The target is LptE, a bacterial lipoprotein that helps assemble lipopolysaccharide in the outer membrane. The site spans one face of a helix and the neighbouring strands, with exposed leucines among charged side chains.

Target sequence: MRLIALFFILVITGCGYHTPGASDTWVGGEARTLYVQLFDNKTVEPYLENYVTDALIAELSLSRLFELTENPGKADVRLVGEVKTFTDSARSYGSSDRITEYSATMAITVRLLHKNSSDIVWQKNLTRSEDYLATVNKNLQLEGQRLAAIRVSQRLAEDIHAYMLNSF

Starting minibinder: WQQERRQRRKEYKKLRRKKLIKAIEEAMFKTQQIMLIAARRLRKSKGGSDDSRSAARRILAQMAQLMLKLARLKKRLKW

Predicted structure:
Amino acid sequence: MRLIALFFILVITGCGYHTPGASDTWVGGEARTLYVQLFDNKTVEPYLENYVTDALIAELSLSRLFELTENPGKADVRLVGEVKTFTDSARSYGSSDRITEYSATMAITVRLLHKNSSDIVWQKNLTRSEDYLATVNKNLQLEGQRLAAIRVSQRLAEDIHAYMLNSF
Amino acid sequence: WQQERRQRRKEYKKLRRKKLIKAIEEAMFKTQQIMLIAARRLRKSKGGSDDSRSAARRILAQMAQLMLKLARLKKRLKW
Repeated sequence: MRLIALFFILVITGCGYHTPGASDTWVGGEARTLYVQLFDNKTVEPYLENYVTDALIAELSLSRLFELTENPGKADVRLVGEVKTFTDSARSYGSSDRITEYSATMAITVRLLHKNSSDIVWQKNLTRSEDYLATVNKNLQLEGQRLAAIRVSQRLAEDIHAYMLNSF
Repeated sequence: WQQERRQRRKEYKKLRRKKLIKAIEEAMFKTQQIMLIAARRLRKSKGGSDDSRSAARRILAQMAQLMLKLARLKKRLKW
């Protein structure tokens, strides 16, 4: 009978086989709101904290698992971090040993903290690189470096988002 | 009431400017990727055909000029 079939479907879907206990790595299985704190910048390069923080807000606002809040007091969890290093290294050389490409590398530490205890839910050290062209025009080179830093920040934000999805 | 409309118009203009700046930055990034490809082809084509190398140099020069124009436009929008 149709009522028996509906009950059987409900029992199958309500089976403990889909128990959310796999998310018991921290209490945040019920976490709904996230505050992204402005990153601390430990480097001499300006604006990196804004690049990373803005990239994180943009990336995490796409997630249906979190509701971003501007009020840290209302957040279930806080995402905090620091930009540890930002370095340029030679990527390639020309015929006269002139540098022709740089690799811009950014390393960060990121932590997810519980609302009231500030207990670390998880911590990760992440590093990403982006290439840019060495040029004789100083304005063009500065813009290239800045674009590389912005792109690296976007890649780091994607990594953090993927890591957060595995943690909830 | 008139102050609210003036304030709302100011916020709309700021949002539109921010969106335009982001679009310019994306174009600049794509331009930089093209420049990287062209520069890499020039390095790998040492001793290759003059036509192929000439085309890569032309692309590199055109993209560099485009990058400078985009950077200049972005600078004006931040003011």

Every structure and binding outcome here is computed, and none has been measured.

The binder's first helix lays Met28 on target Leu147 and gathers Met35, Leu36 and Ala39 around target Leu133, with salt bridges on either side. Its second helix covers target Leu140. Each mutant is made from the best binder so far, called the template.

Problem: If you try Glu25 to Leu, Lys46 to Met and Lys74 to Val in the binder, what do you anticipate?

Solution: A large predicted decline. Glu25 pairs with target Arg146 in the template, Lys74 lies near that arginine, and Lys46 only grazes the target. The mutant has no reliable placement. The lost salt bridge is a plausible cause, though the substitutions cannot be separated.

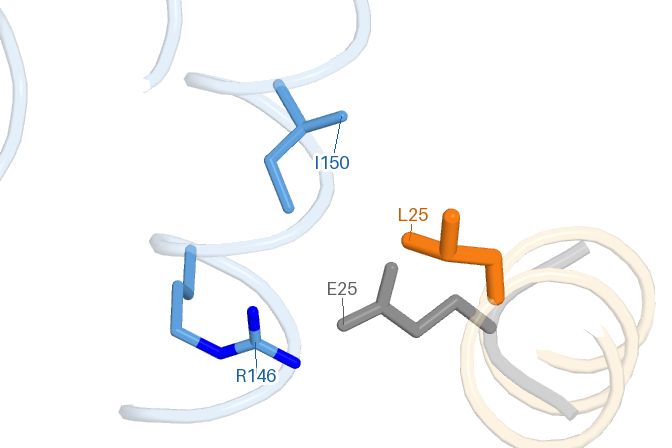
Glu25 to Leu is overlaid on the template's pose, with the old side chain gray, the new one orange, and target Arg146 and Ile150 blue. Here and below, any dashes link polar atoms that lie close in one sampled model; the text counts only contacts that most of the models share.

Problem: Do Glu25 to Phe, Met35 to Phe and Arg43 to His help or harm binding?

Solution: They harm predicted binding badly, and no dependable complex emerges. Rings replace the charges that pair with target Arg146 and Glu101, along with the flexible methionine on target Leu133. Any of these could matter.

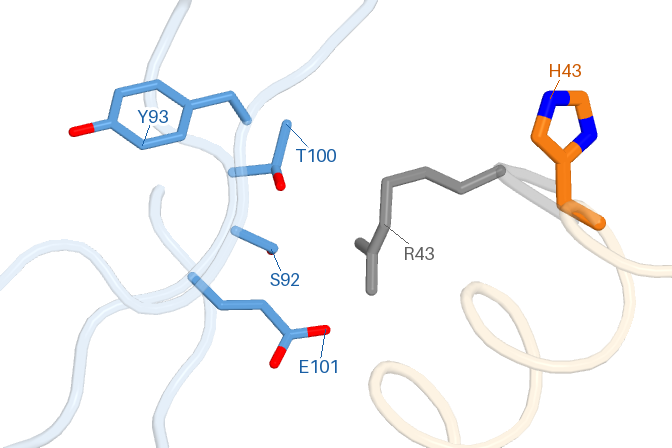
Arg43 to His is overlaid near target Ser92, Tyr93, Thr100 and Glu101.

Problem: Suppose you introduce Lys74 to Arg alone. What happens?

Solution: Predicted binding decreases sharply. This second-helix position already puts a positive charge near target Arg146, and the mutant cannot be placed with confidence. Arginine keeps that charge, so the contacts do not explain the drop.

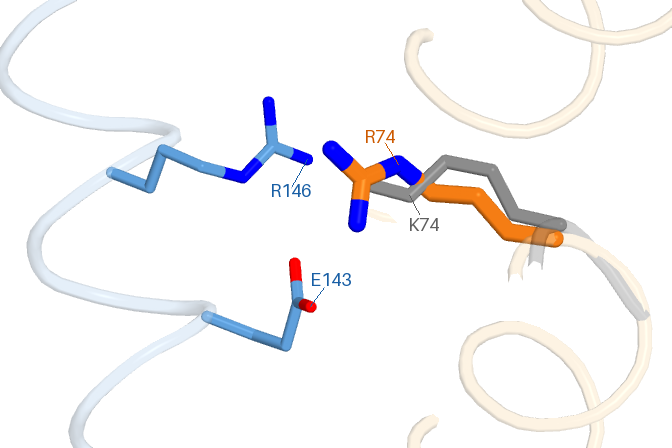
Lys74 to Arg is overlaid beside target Glu143 and Arg146.

Problem: Would Phe29 to Leu disrupt binding?

Solution: No, it enhances predicted binding, and this mutant becomes the template. Phenylalanine rests against target Glu130 and Arg151, whereas leucine nestles among Leu147, Ile150 and Arg151 on the target helix. Binder Gln32 gains hydrogen bonds to target Arg151 and the Gly144 backbone, while binder Glu26 loses its salt bridge to that arginine. The smaller, branched side chain probably fits this nonpolar patch better.

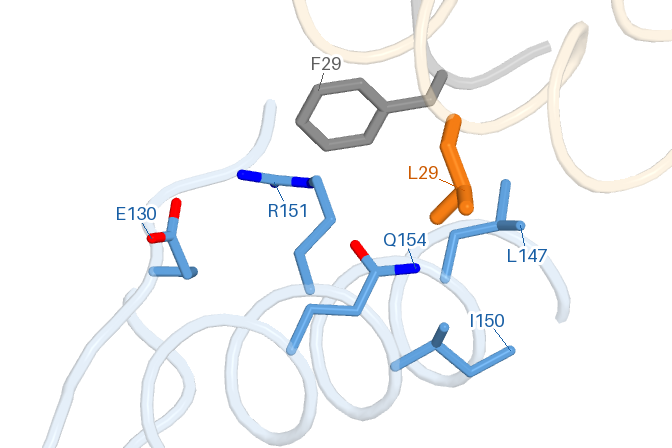
Phe29 to Leu is shown among target Glu130, Leu147, Ile150, Arg151 and Gln154.

Problem: What do you expect from Gln33 to Asp, Gln62 to Gly and Lys74 to Arg?

Solution: A steep predicted decline, with no trustworthy pose. Aspartate shortens a side chain that leans on target Arg151. Gln62 has no lasting target contact, but glycine may loosen the second helix. Each substitution's share is unknown.

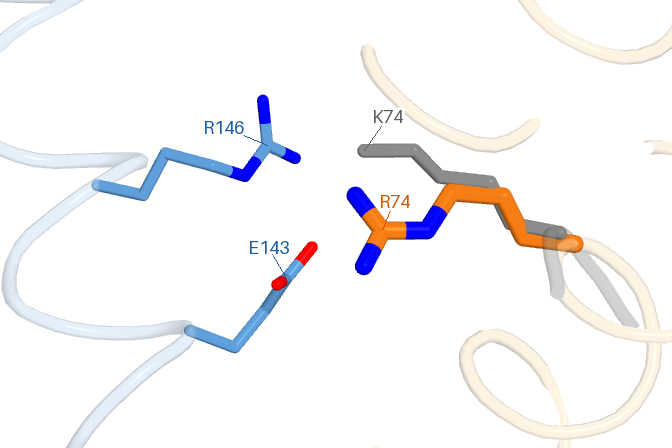
Lys74 to Arg is superimposed near target Glu143 and Arg146.

Problem: Does Asp51 to Glu help or harm?

Solution: Neither, really, in the prediction, so the template stays. Both acids lack a steady target partner at this second-helix position, which probably explains the indifference.

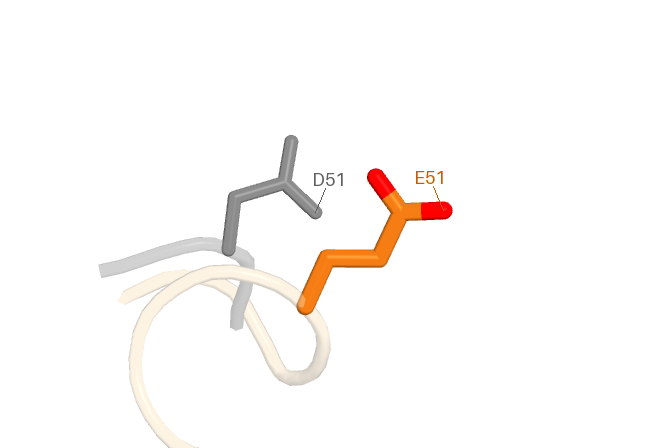
Asp51 to Glu is shown with no target residue close enough to draw.

Problem: You introduce Leu29 to Met, Arg43 to Met and Lys74 to Arg. What happens?

Solution: Modelled binding falls greatly, and the binder shifts. Met29 keeps target Leu147 and Arg151 but misses Ile150. Met43 gives up the salt bridge to target Glu101 and merely brushes Tyr93. Arg74 gains a bridge to target Glu143, apparently too little to compensate.

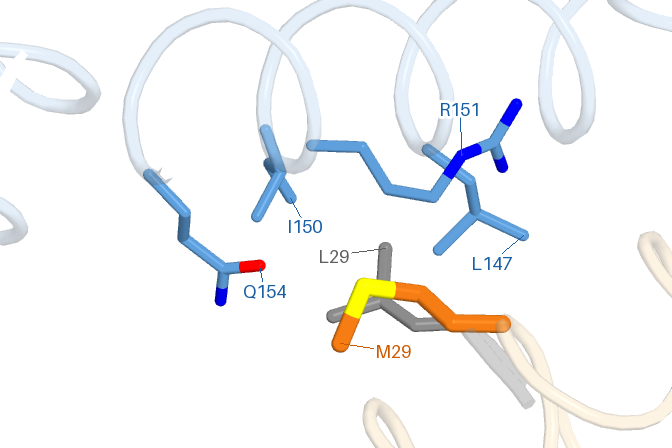
Leu29 to Met is shown with target Leu147, Ile150, Arg151 and Gln154.

Problem: Would Glu25 to Ala, Met28 to Ile and Leu68 to Phe disrupt binding?

Solution: Yes, predicted binding is severely disrupted, leaving the binder's position uncertain. Alanine cannot pair with target Arg146. Isoleucine brings a stiffer shape to target Glu143 and Leu147, and phenylalanine adds bulk at target Leu140. Both charge and fit may suffer.

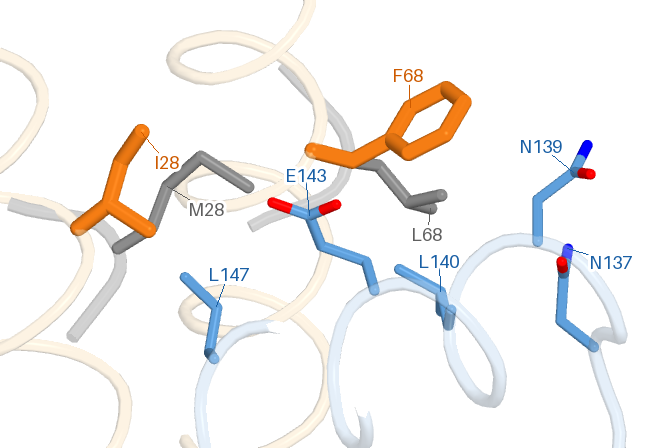
Met28 to Ile and Leu68 to Phe are overlaid near target Leu140, Glu143 and Leu147.

Problem: If you try Leu68 to Trp alone, what do you anticipate?

Solution: A large decline in computed binding. Tryptophan still touches target Leu140, as leucine does, but binder Leu36 loses contact with target Tyr132. The big ring on the second helix may disturb how the first one sits.

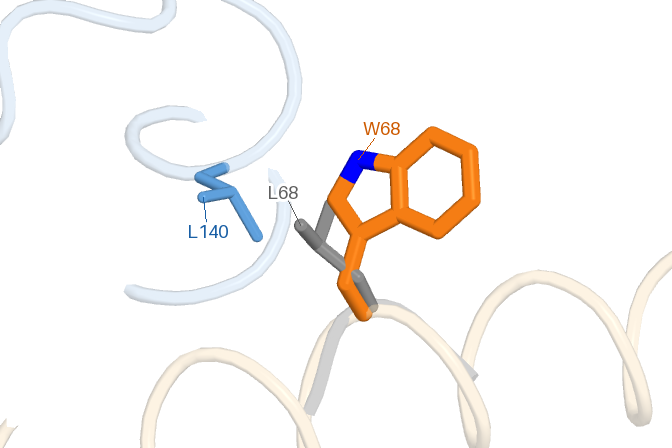
Leu68 to Trp is shown beside target Leu140, with the template laid onto the mutant's pose.

Problem: Is Lys74 to Pro helpful or harmful?

Solution: Very harmful, by prediction. The positive charge near target Arg146 disappears, but proline makes no steady contact and the binder moves. Proline lacks the backbone hydrogen a helix needs, so distortion probably outweighs any relief from repulsion.

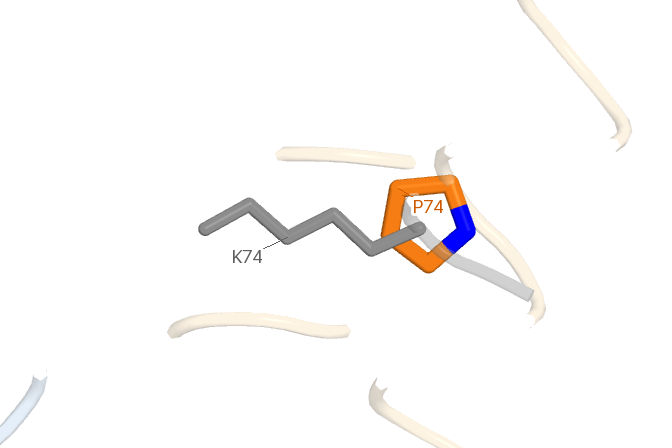
Lys74 to Pro is shown in the mutant's pose, with no target residue near enough to draw.

Problem: What happens if you introduce Glu25 to Arg, Arg40 to Pro and Arg43 to Tyr?

Solution: Predicted binding drops steeply, and no convincing arrangement appears. Arg25 would face a like charge in target Arg146. The other substitutions remove the bridges to target Glu101 and Asp131, and proline may also bend the first helix.

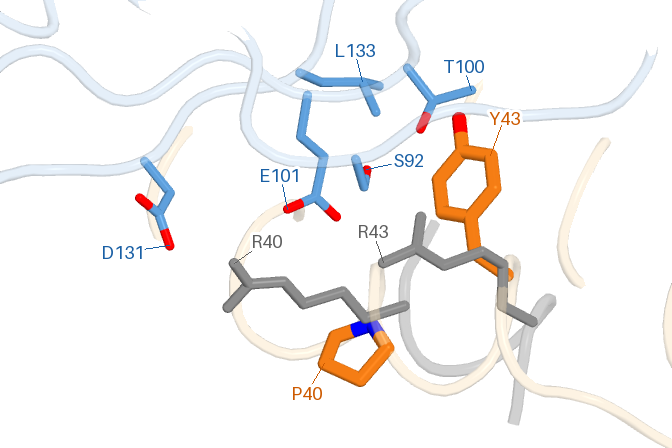
Arg43 to Tyr and Arg40 to Pro are overlaid near target Glu101, Asp131 and Leu133.

Problem: Would Met35 to Gln, Arg43 to Gln and Leu68 to Ala disrupt binding?

Solution: Yes, heavily, in the model. The template's contacts with target Leu133, Glu101 and Leu140 give way to a different pose. Gln35 now meets target Asp54 and Ile57, Gln43 hydrogen-bonds to the target backbone around Ser63, and Ala68 skims target Tyr47. Weakening several anchors together probably frees the binder from its site, and new hydrogen bonds need not mean a better design.

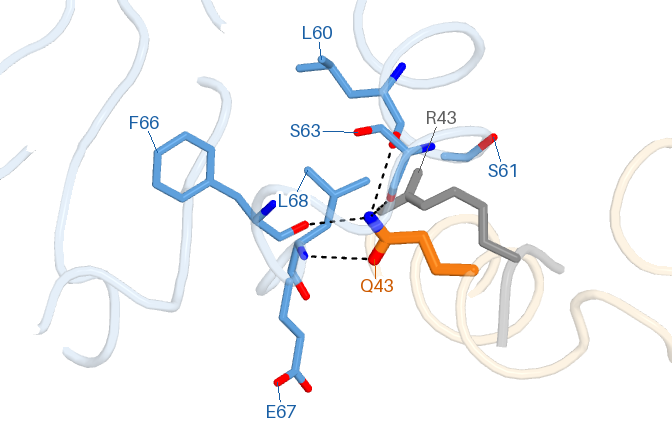
Arg43 to Gln is shown in the mutant's pose with target Leu60, Ser61, Ser63, Phe66 and Leu68.

Problem: What outcome do you expect from Met28 to His?

Solution: A large predicted decline. Histidine touches target Glu143 and Leu147 just as methionine does, so the contacts alone offer no explanation. A rigid, polar ring may cover the leucine less well than a flexible, nonpolar chain.

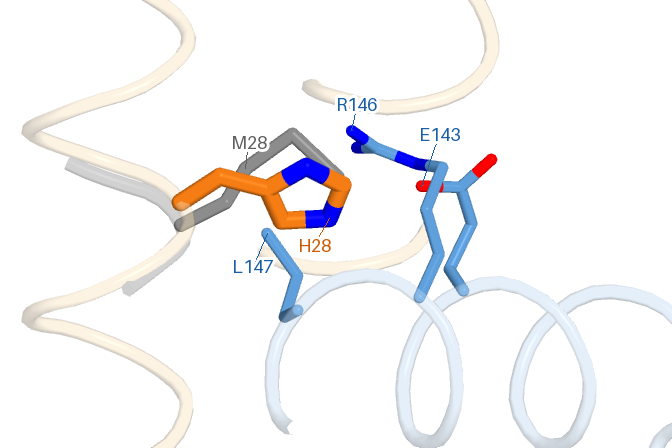
Met28 to His is shown with target Glu143, Arg146 and Leu147.

Problem: Do Glu25 to Ser, Gln32 to Asn and Lys74 to Leu help or harm?

Solution: They greatly harm modelled binding, and the pose is unresolved. Serine forfeits the salt bridge to target Arg146, while leucine removes the like charge near it. Asparagine may be too short to reach target Gly144 and Arg151.

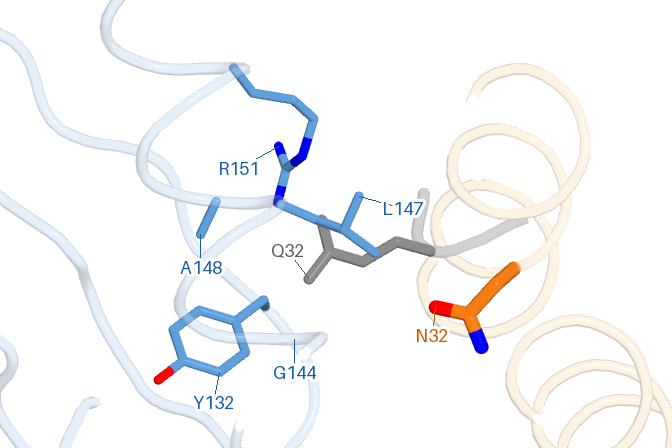
Gln32 to Asn is overlaid among target Gly144, Leu147 and Arg151.

Problem: Suppose you introduce Glu25 to Phe, Gln32 to Leu and Arg43 to Gln. What happens?

Solution: Predicted binding decreases sharply, with no credible placement. Leucine cannot make glutamine's side-chain hydrogen bonds, and the charges at positions 25 and 43 vanish. Together these polar losses probably leave the first helix poorly anchored.

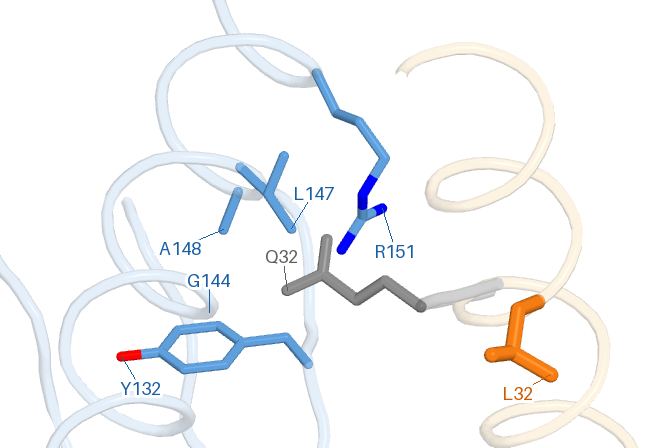
Gln32 to Leu is overlaid among target Gly144, Leu147 and Arg151.

Problem: Would Gln2 to Glu, Gln3 to Ser and Lys74 to Arg disrupt binding?

Solution: No, they enhance predicted binding, and the mutant becomes the template. Positions 2 and 3 have no steady target contact before or after. Arg74 now lies against target Arg146, perhaps because flat arginine groups can stack despite their like charges. Yet Arg74 fares badly alone in the starting binder and in two other combinations. Any benefit may depend on Leu29 or the altered helix tip, so no single substitution earns the credit.

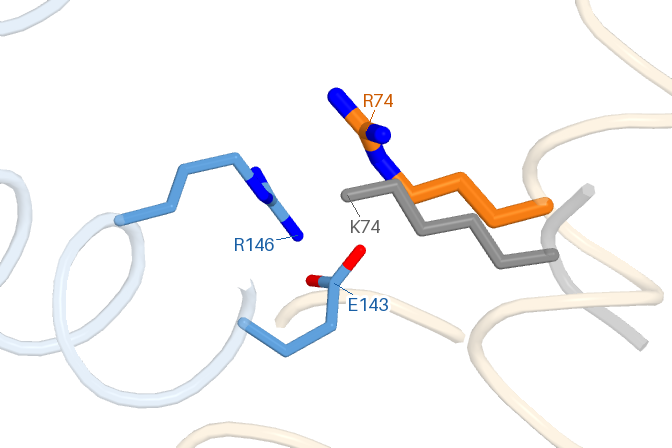
Lys74 to Arg is shown with target Glu143 and Arg146.

The best design carries Gln2 to Glu, Gln3 to Ser, Phe29 to Leu and Lys74 to Arg. It is predicted to bind far better than the start, with a confidently modelled interface.

Final sequence: WESERRQRRKEYKKLRRKKLIKAIEEAMLKTQQIMLIAARRLRKSKGGSDDSRSAARRILAQMAQLMLKLARLRKRLKW

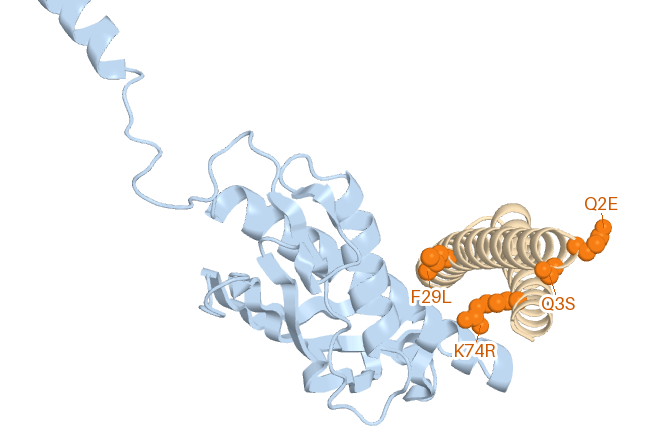
The final complex shows the target in pale blue and the binder in pale orange, with substituted side chains as orange spheres.

The predictions favor a binder that covers the target's leucines with moderately sized nonpolar side chains: Met28 and Leu29 on target Leu147, Met35 and Leu36 on target Leu133, and Met67 and Leu68 on target Leu140. They also favor keeping Gln32 and Gln33 for hydrogen bonds to the target helix, an acid at position 25 facing target Arg146, and arginines at 40 and 43 facing the target's acidic strands, although these polar positions are only tested in combinations. Arginine at 74 suits some backgrounds only. The predictions disfavor large rings at 29 and 68, histidine at 28, proline within the helices, and combinations that strip the salt bridges from positions 25, 40 and 43.